Target, a PemK/MazF family toxin from Faecalibacterium prausnitzii: MNGCFHRGEIYHILPEDNETGSEQYSGRPAIIVSNEANNKFAPTLEVVYLTTKPKKALPTHVSIEAARFRSIALCEQVHTVAKTRVGDYIDKLSKYEVEDVDAAIVISLGLENALAAARK

Starting nanobody: QVQLAESGGGLVQAGGSLRLSCAASGRTSSIDTMGWFRQAPGKERDFVAGIFVSVGYTYYADSVKGRFTITRDNYKNTLYLQMDSLKPEDTAVYYCKGLHLNPSGTYLERVWGQGTLVTVSS

The site spans a helical target surface from K95 to A116 and an adjacent loop and strand from A57 to S63. The nanobody's CDR2 lies against the later part of the helical surface, its framework meets target K95, Y96 and E99, and CDR3 follows the strand and reaches target D100. Both chains are numbered sequentially, and all mutations are in the binder. Structures and binding effects alike are model predictions, and experiments might show otherwise.

Step 1, F52L+V55T+T106I, is predicted to destabilize the complex relative to the starting design. In CDR2, F52 rests on target A103, V106 and E112, and V55 on target E112, N113 and A116. In CDR3, T106 touches target A57 and pairs with the L58 backbone. The variant has no reliable pose, so its contacts are unknown.

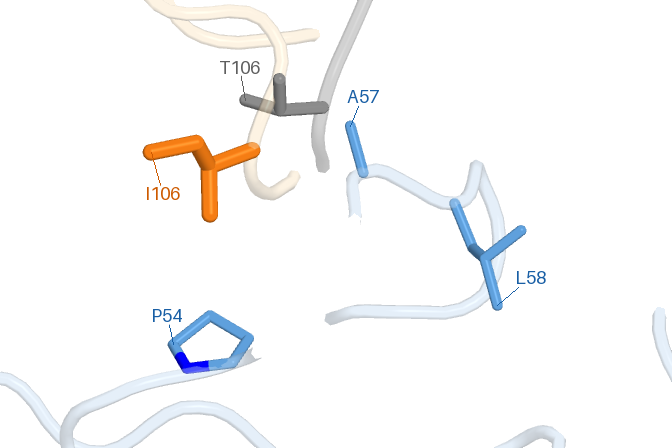
T106I near target P54, A57 and L58, with the old side chain gray, the new one orange and target residues blue. These views use one predicted model apiece and draw its polar contacts as dashes; the text follows the consensus of the predictions, so the two can differ.

In step 2, F52V+T106S+R110M, predicted affinity is much lower. Binder R110 in CDR3 forms salt bridges with target E65 and D100, which neutral methionine cannot do, and valine is much smaller than F52. Either loss could matter, but the binding mode is unresolved.

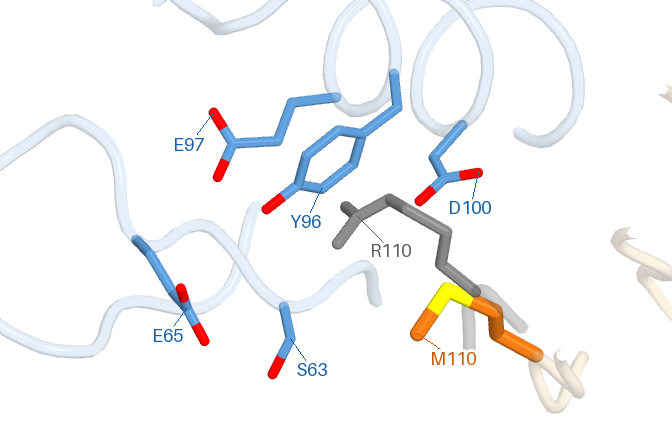
R110M with target S63, E65, Y96, E97 and D100.

Step 3, Y57L+Y59P+L108I, is predicted to bind far more weakly. Proline removes the CDR2 hydroxyl that bonds to target E99, while isoleucine branches close to the CDR3 backbone where it pairs with target H61. Y57 also gives up the ring lying on target L115. No dependable pose tests these explanations.

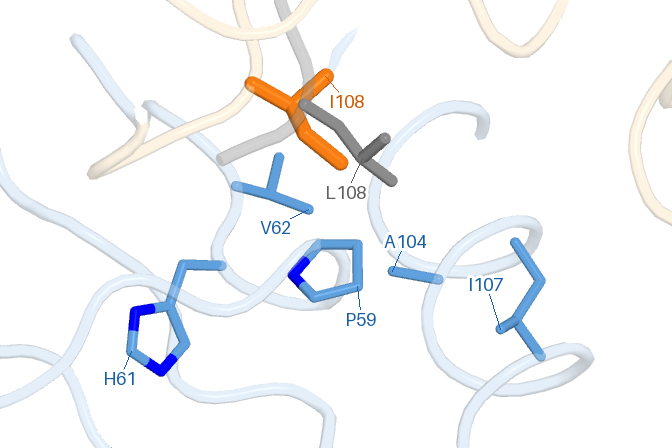
L108I with target P59, H61, V62, A104 and I107.

Step 4, F52D+T106F+R110N, is predicted to destabilize the complex greatly. The pose is again uncertain, but aspartate plausibly suits neither the nonpolar target A103 and V106 nor the acidic E112, and asparagine lacks the charge of R110.

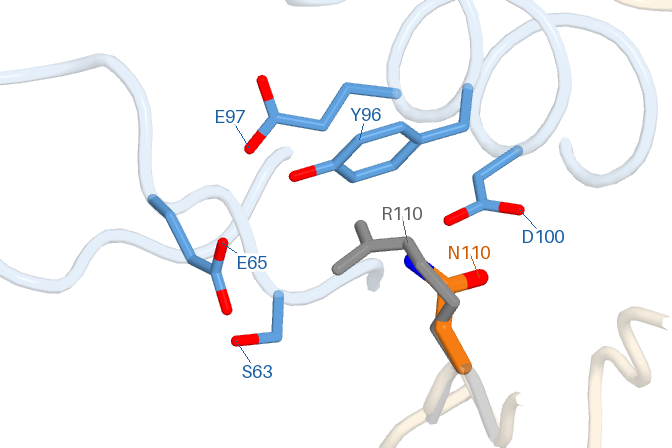
R110N, laid onto the earlier design's pose, with target S63, E65, Y96, E97 and D100.

With Y57T+L99V+Y107T in step 5, predicted affinity is lower. Binder T57 leaves target L115 for E112 and A116, bonding to the E112 backbone. In CDR3, V99 only grazes target D100, and T107 trades target H61 and S63 for I72. The backbone bond to target L58 also disappears, so the shorter side chains may seat the loop less well.

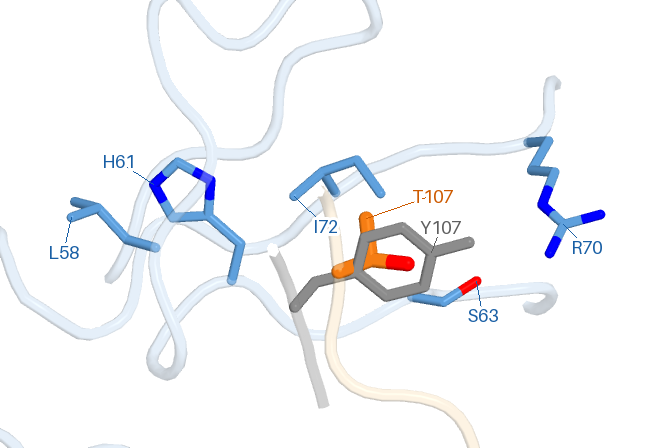
Y107T with target L58, H61, S63, R70 and I72.

Step 6, Y57N+Y59W+T106R, gives much lower predicted affinity. Tryptophan lacks the hydroxyl that Y59 offers target E99, and asparagine is a poor nonpolar partner for target L115. Without a trustworthy pose, these remain conjectures.

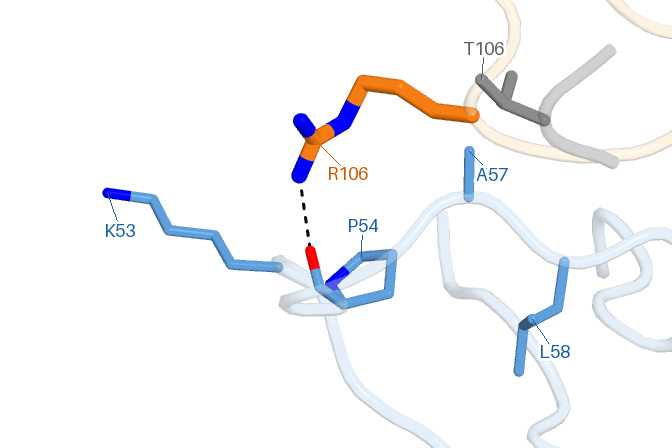
T106R with target K53, P54, A57 and L58.

Step 7, D32K+S54Q+T106N, is predicted to stabilize the complex and becomes the current lead. The contacts at these positions hardly explain why: K32 in CDR1 still touches target I107, Q54 in CDR2 only brushes target E112, and N106 keeps the contacts with target A57 and L58. Replacing an acid with a base may suit this largely acidic surface.

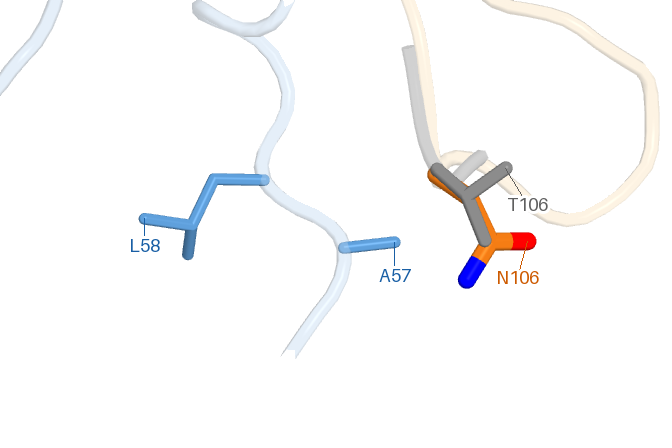
T106N with target A57 and L58.

Step 8, F52L+V55T+R110S, is predicted to bind much more weakly than the new lead. Binder L52 scarcely reaches the target helices, and T55 loses target A116. Binder S110 hydrogen-bonds to target D100 but forfeits arginine's salt bridge there, its bond to the S63 backbone and its packing on Y96. New CDR3 contacts with target S63 apparently do not compensate.

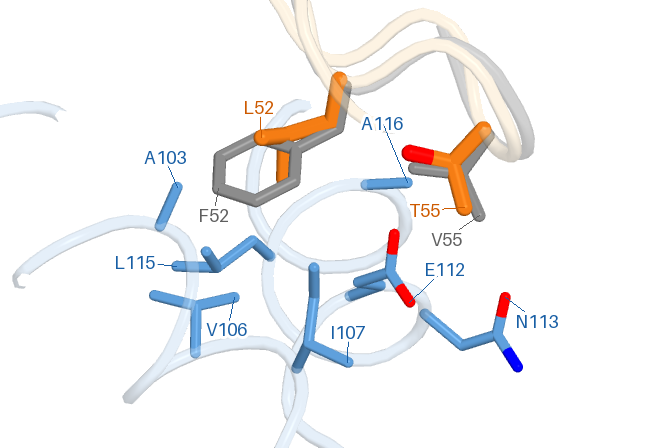
V55T and F52L with target A103, V106, I107, E112, N113, L115 and A116.

For K32I+V55L+L101F, step 9, predicted affinity falls sharply. Binder I32 still meets target I107, and F101 in CDR3 still meets target P59. Binder L55 loses target A116, and the backbone of binder T58 loses its bond to target R119. A displaced CDR2 or the missing lysine charge could contribute.

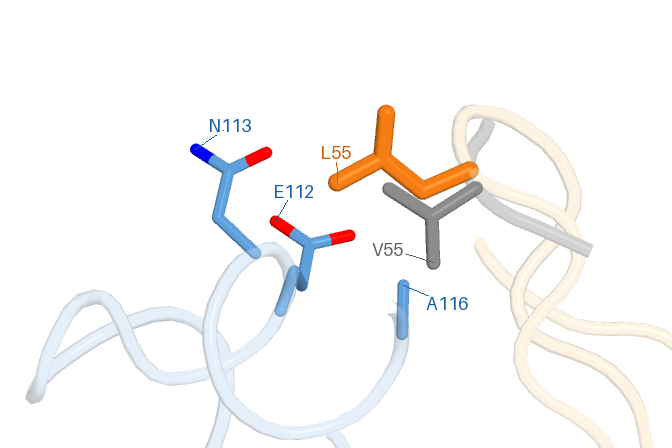
V55L with target E112, N113 and A116.

Step 10, K32M+F52W+Y107R, is predicted to destabilize the complex. Binder M32 keeps target I107, and the larger W52 ring extends to target I107 and L115. However, R107 merely skims the target where tyrosine lay against H61 and I72, and binder T58 lets go of target R119. These losses may outweigh the broader aromatic contact.

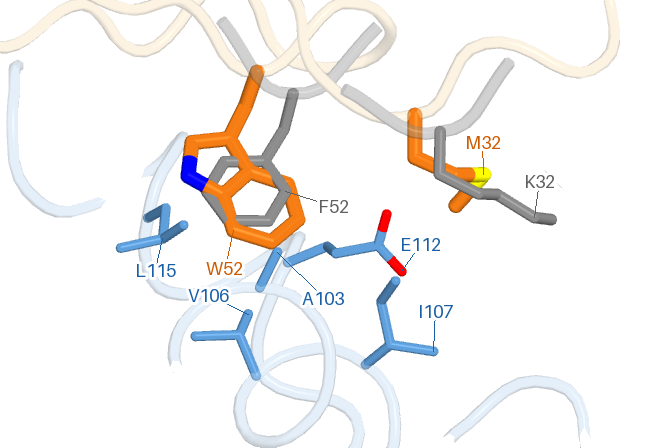
F52W and K32M with target A103, V106, I107, E112 and L115.

Step 11, Y57Q+N106V+Y107I, is predicted to bind more weakly. Binder Q57 keeps target L115 and bonds to the A116 backbone but leaves R119. Binder V106 exchanges its backbone bond with target L58 for one with H61, and I107 leaves that histidine. Binder L108 also loses target A104, suggesting a less favorable seating of CDR3.

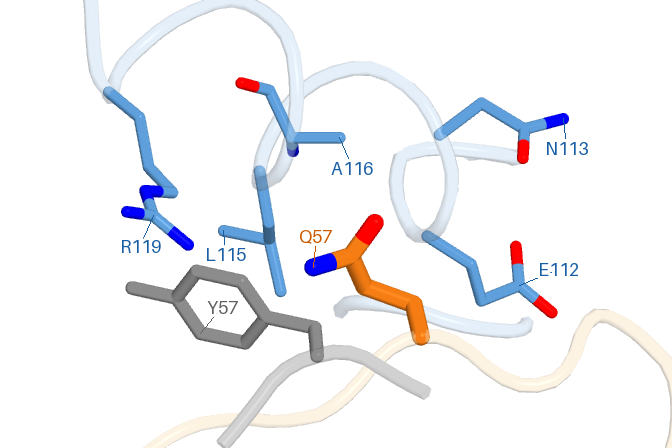
Y57Q with target E112, N113, L115, A116 and R119.

In step 12, Y59F+Y107F+L108T, predicted affinity is far lower. Binder F107 preserves the tyrosine's packing, but F59, lacking a hydroxyl, cannot bond to target E99. Binder T108 bonds to the target P59 backbone while giving up leucine's packing on P59, V62 and A104 and its pairing with H61. Positions 59 and 108 are thus the likelier causes.

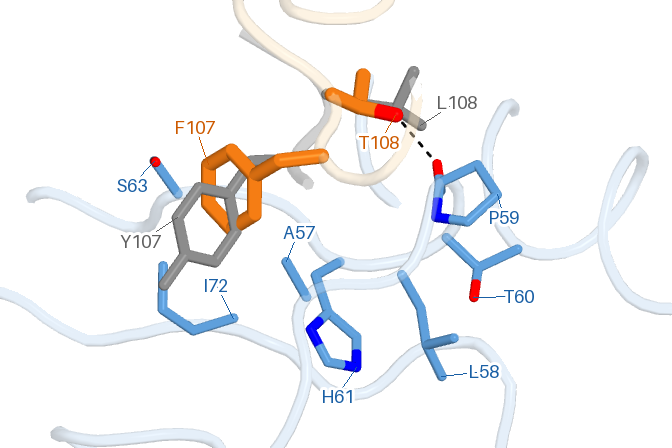
L108T and Y107F with target A57, L58, P59, T60, H61, S63 and I72.

Step 13, V55T+L99R+R110N, is predicted to destabilize the complex severely. Both binder L99 and R110 contact target D100 in the lead. An arginine at 99 apparently cannot stand in for the one removed from 110, although no credible pose shows why.

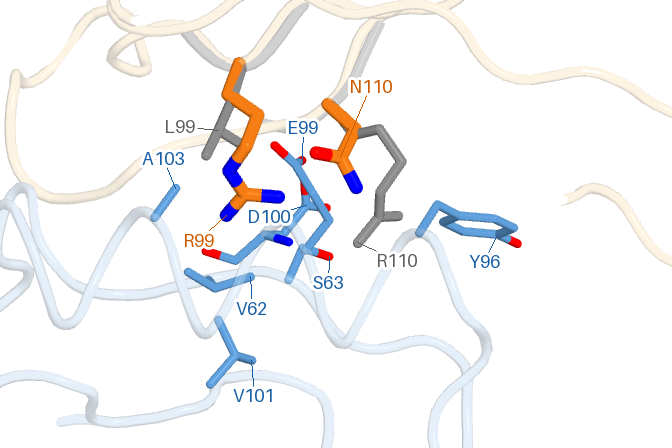
R110N and L99R, laid onto the earlier design's pose, with target V62, S63, Y96, E99, D100, V101 and A103.

Step 14, I31L+V55G+P103A, is predicted to bind more tightly and is carried forward as the current lead. Binder positions 31 and 103 make no persistent target contact before or after. Glycine gives up most of valine's packing, yet neighboring Q54 now rests on target E112 and Y57 on target A116, while binder K97 gains target Y96. A smaller, more flexible residue may let CDR2 settle, though its effect is not isolated.

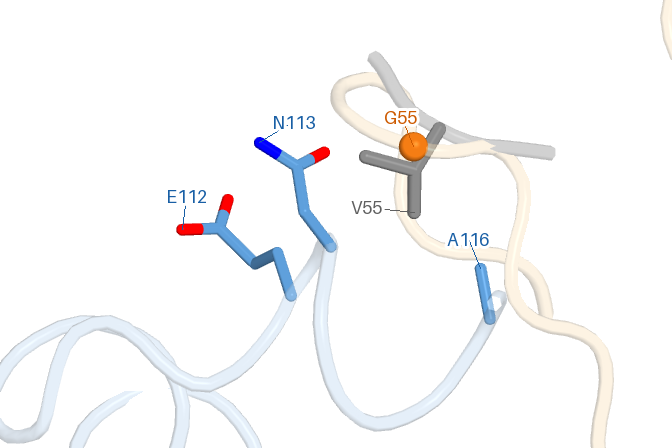
V55G with target E112, N113 and A116.

Step 15, G56A+L101V+G105F, leaves predicted affinity essentially unchanged, and the lead is retained. Binder A56 loses a faint contact with target R119, and V101 keeps target P59. Binder F105 grazes target A57 as N106 leaves it. These positions seem peripheral.

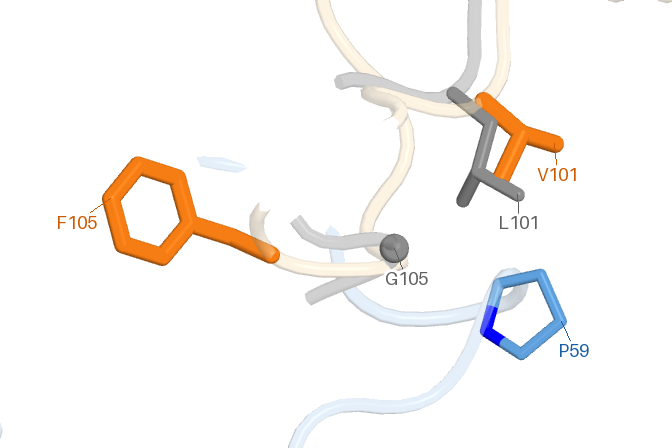
L101V and G105F with target P59.

With Y57G+L99M+L108P in step 16, predicted affinity is much lower. Binder M99 keeps target D100, but G57 cannot cover target L115. Proline lacks a backbone NH, which probably explains why position 108 no longer pairs with target H61. It bonds to target S63 instead, and the whole pose shifts.

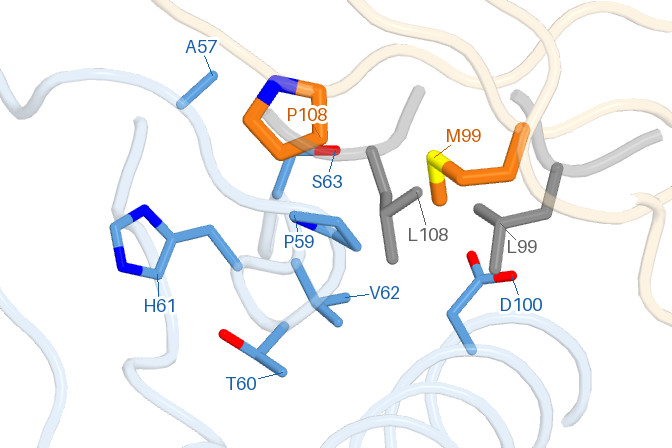
L108P and L99M with target A57, P59, T60, H61, V62, S63 and D100.

Step 17, Y57F+L99Y+G105A, is predicted to bind far more weakly. Phenylalanine retains the ring that lies on target L115 and A116, so crowding by Y99 near target D100 is a plausible cause. The pose is too uncertain to confirm this.

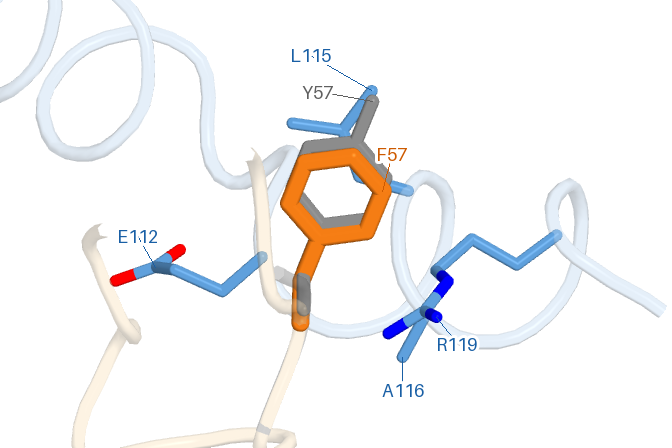
Y57F with target E112, L115, A116 and R119.

Step 18, G55L+T58Y+N106D, is predicted to destabilize the complex markedly. Binder Y58 lies against target R119 without threonine's hydrogen bonds. Binder L55 reaches target E112, but F52 and Q54 lose it and Y57 loses target A116, as though added bulk lifts CDR2. Binder D106 keeps target A57 and restores the L58 backbone bond, apparently to little avail.

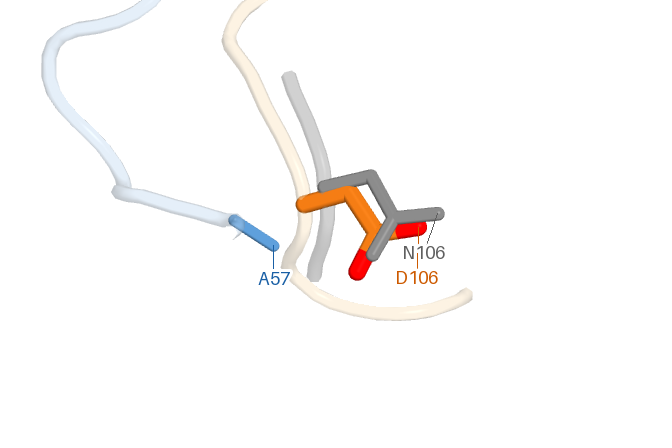
N106D with target A57.

The best design is the step 14 lead, combining D32K+S54Q+T106N with I31L+V55G+P103A. It has a confidently modelled interface and much higher predicted affinity than the start.

Final nanobody: QVQLAESGGGLVQAGGSLRLSCAASGRTSSLKTMGWFRQAPGKERDFVAGIFVQGGYTYYADSVKGRFTITRDNYKNTLYLQMDSLKPEDTAVYYCKGLHLNASGNYLERVWGQGTLVTVSS

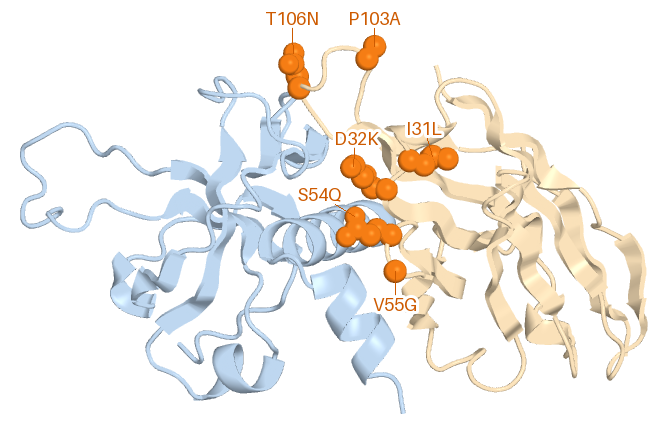
The final complex, with the target pale blue, the binder pale orange and side chains that differ from the start as orange spheres.

Because mutations always came in groups, preferences at single positions are inferences. In CDR3, the predictions favor a long, positive R110 beside target D100, Y96 and S63, and leucine at 108, covering target P59, V62 and A104 while its backbone pairs with H61. They also favor leucine at 99 against target D100 and an aromatic residue at 107 against target H61. Binder K97 and the framework residues F37, D46, F47 and W112, none of them varied, complete the contacts with target K95, Y96, E99 and D100.

In CDR2, the predictions favor F52 on target A103, V106 and I107, Y57 on target L115 and A116, and the hydroxyls of T58 and Y59 toward target R119 and E99, respectively. Glycine at 55 and lysine at 32 belong to the favored combination, while positions 56, 101 and 105 appear more tolerant. The models argue against neutralizing R110, shrinking the aromatic residues, placing proline at 59 or 108, and adding bulk at 55 or 99.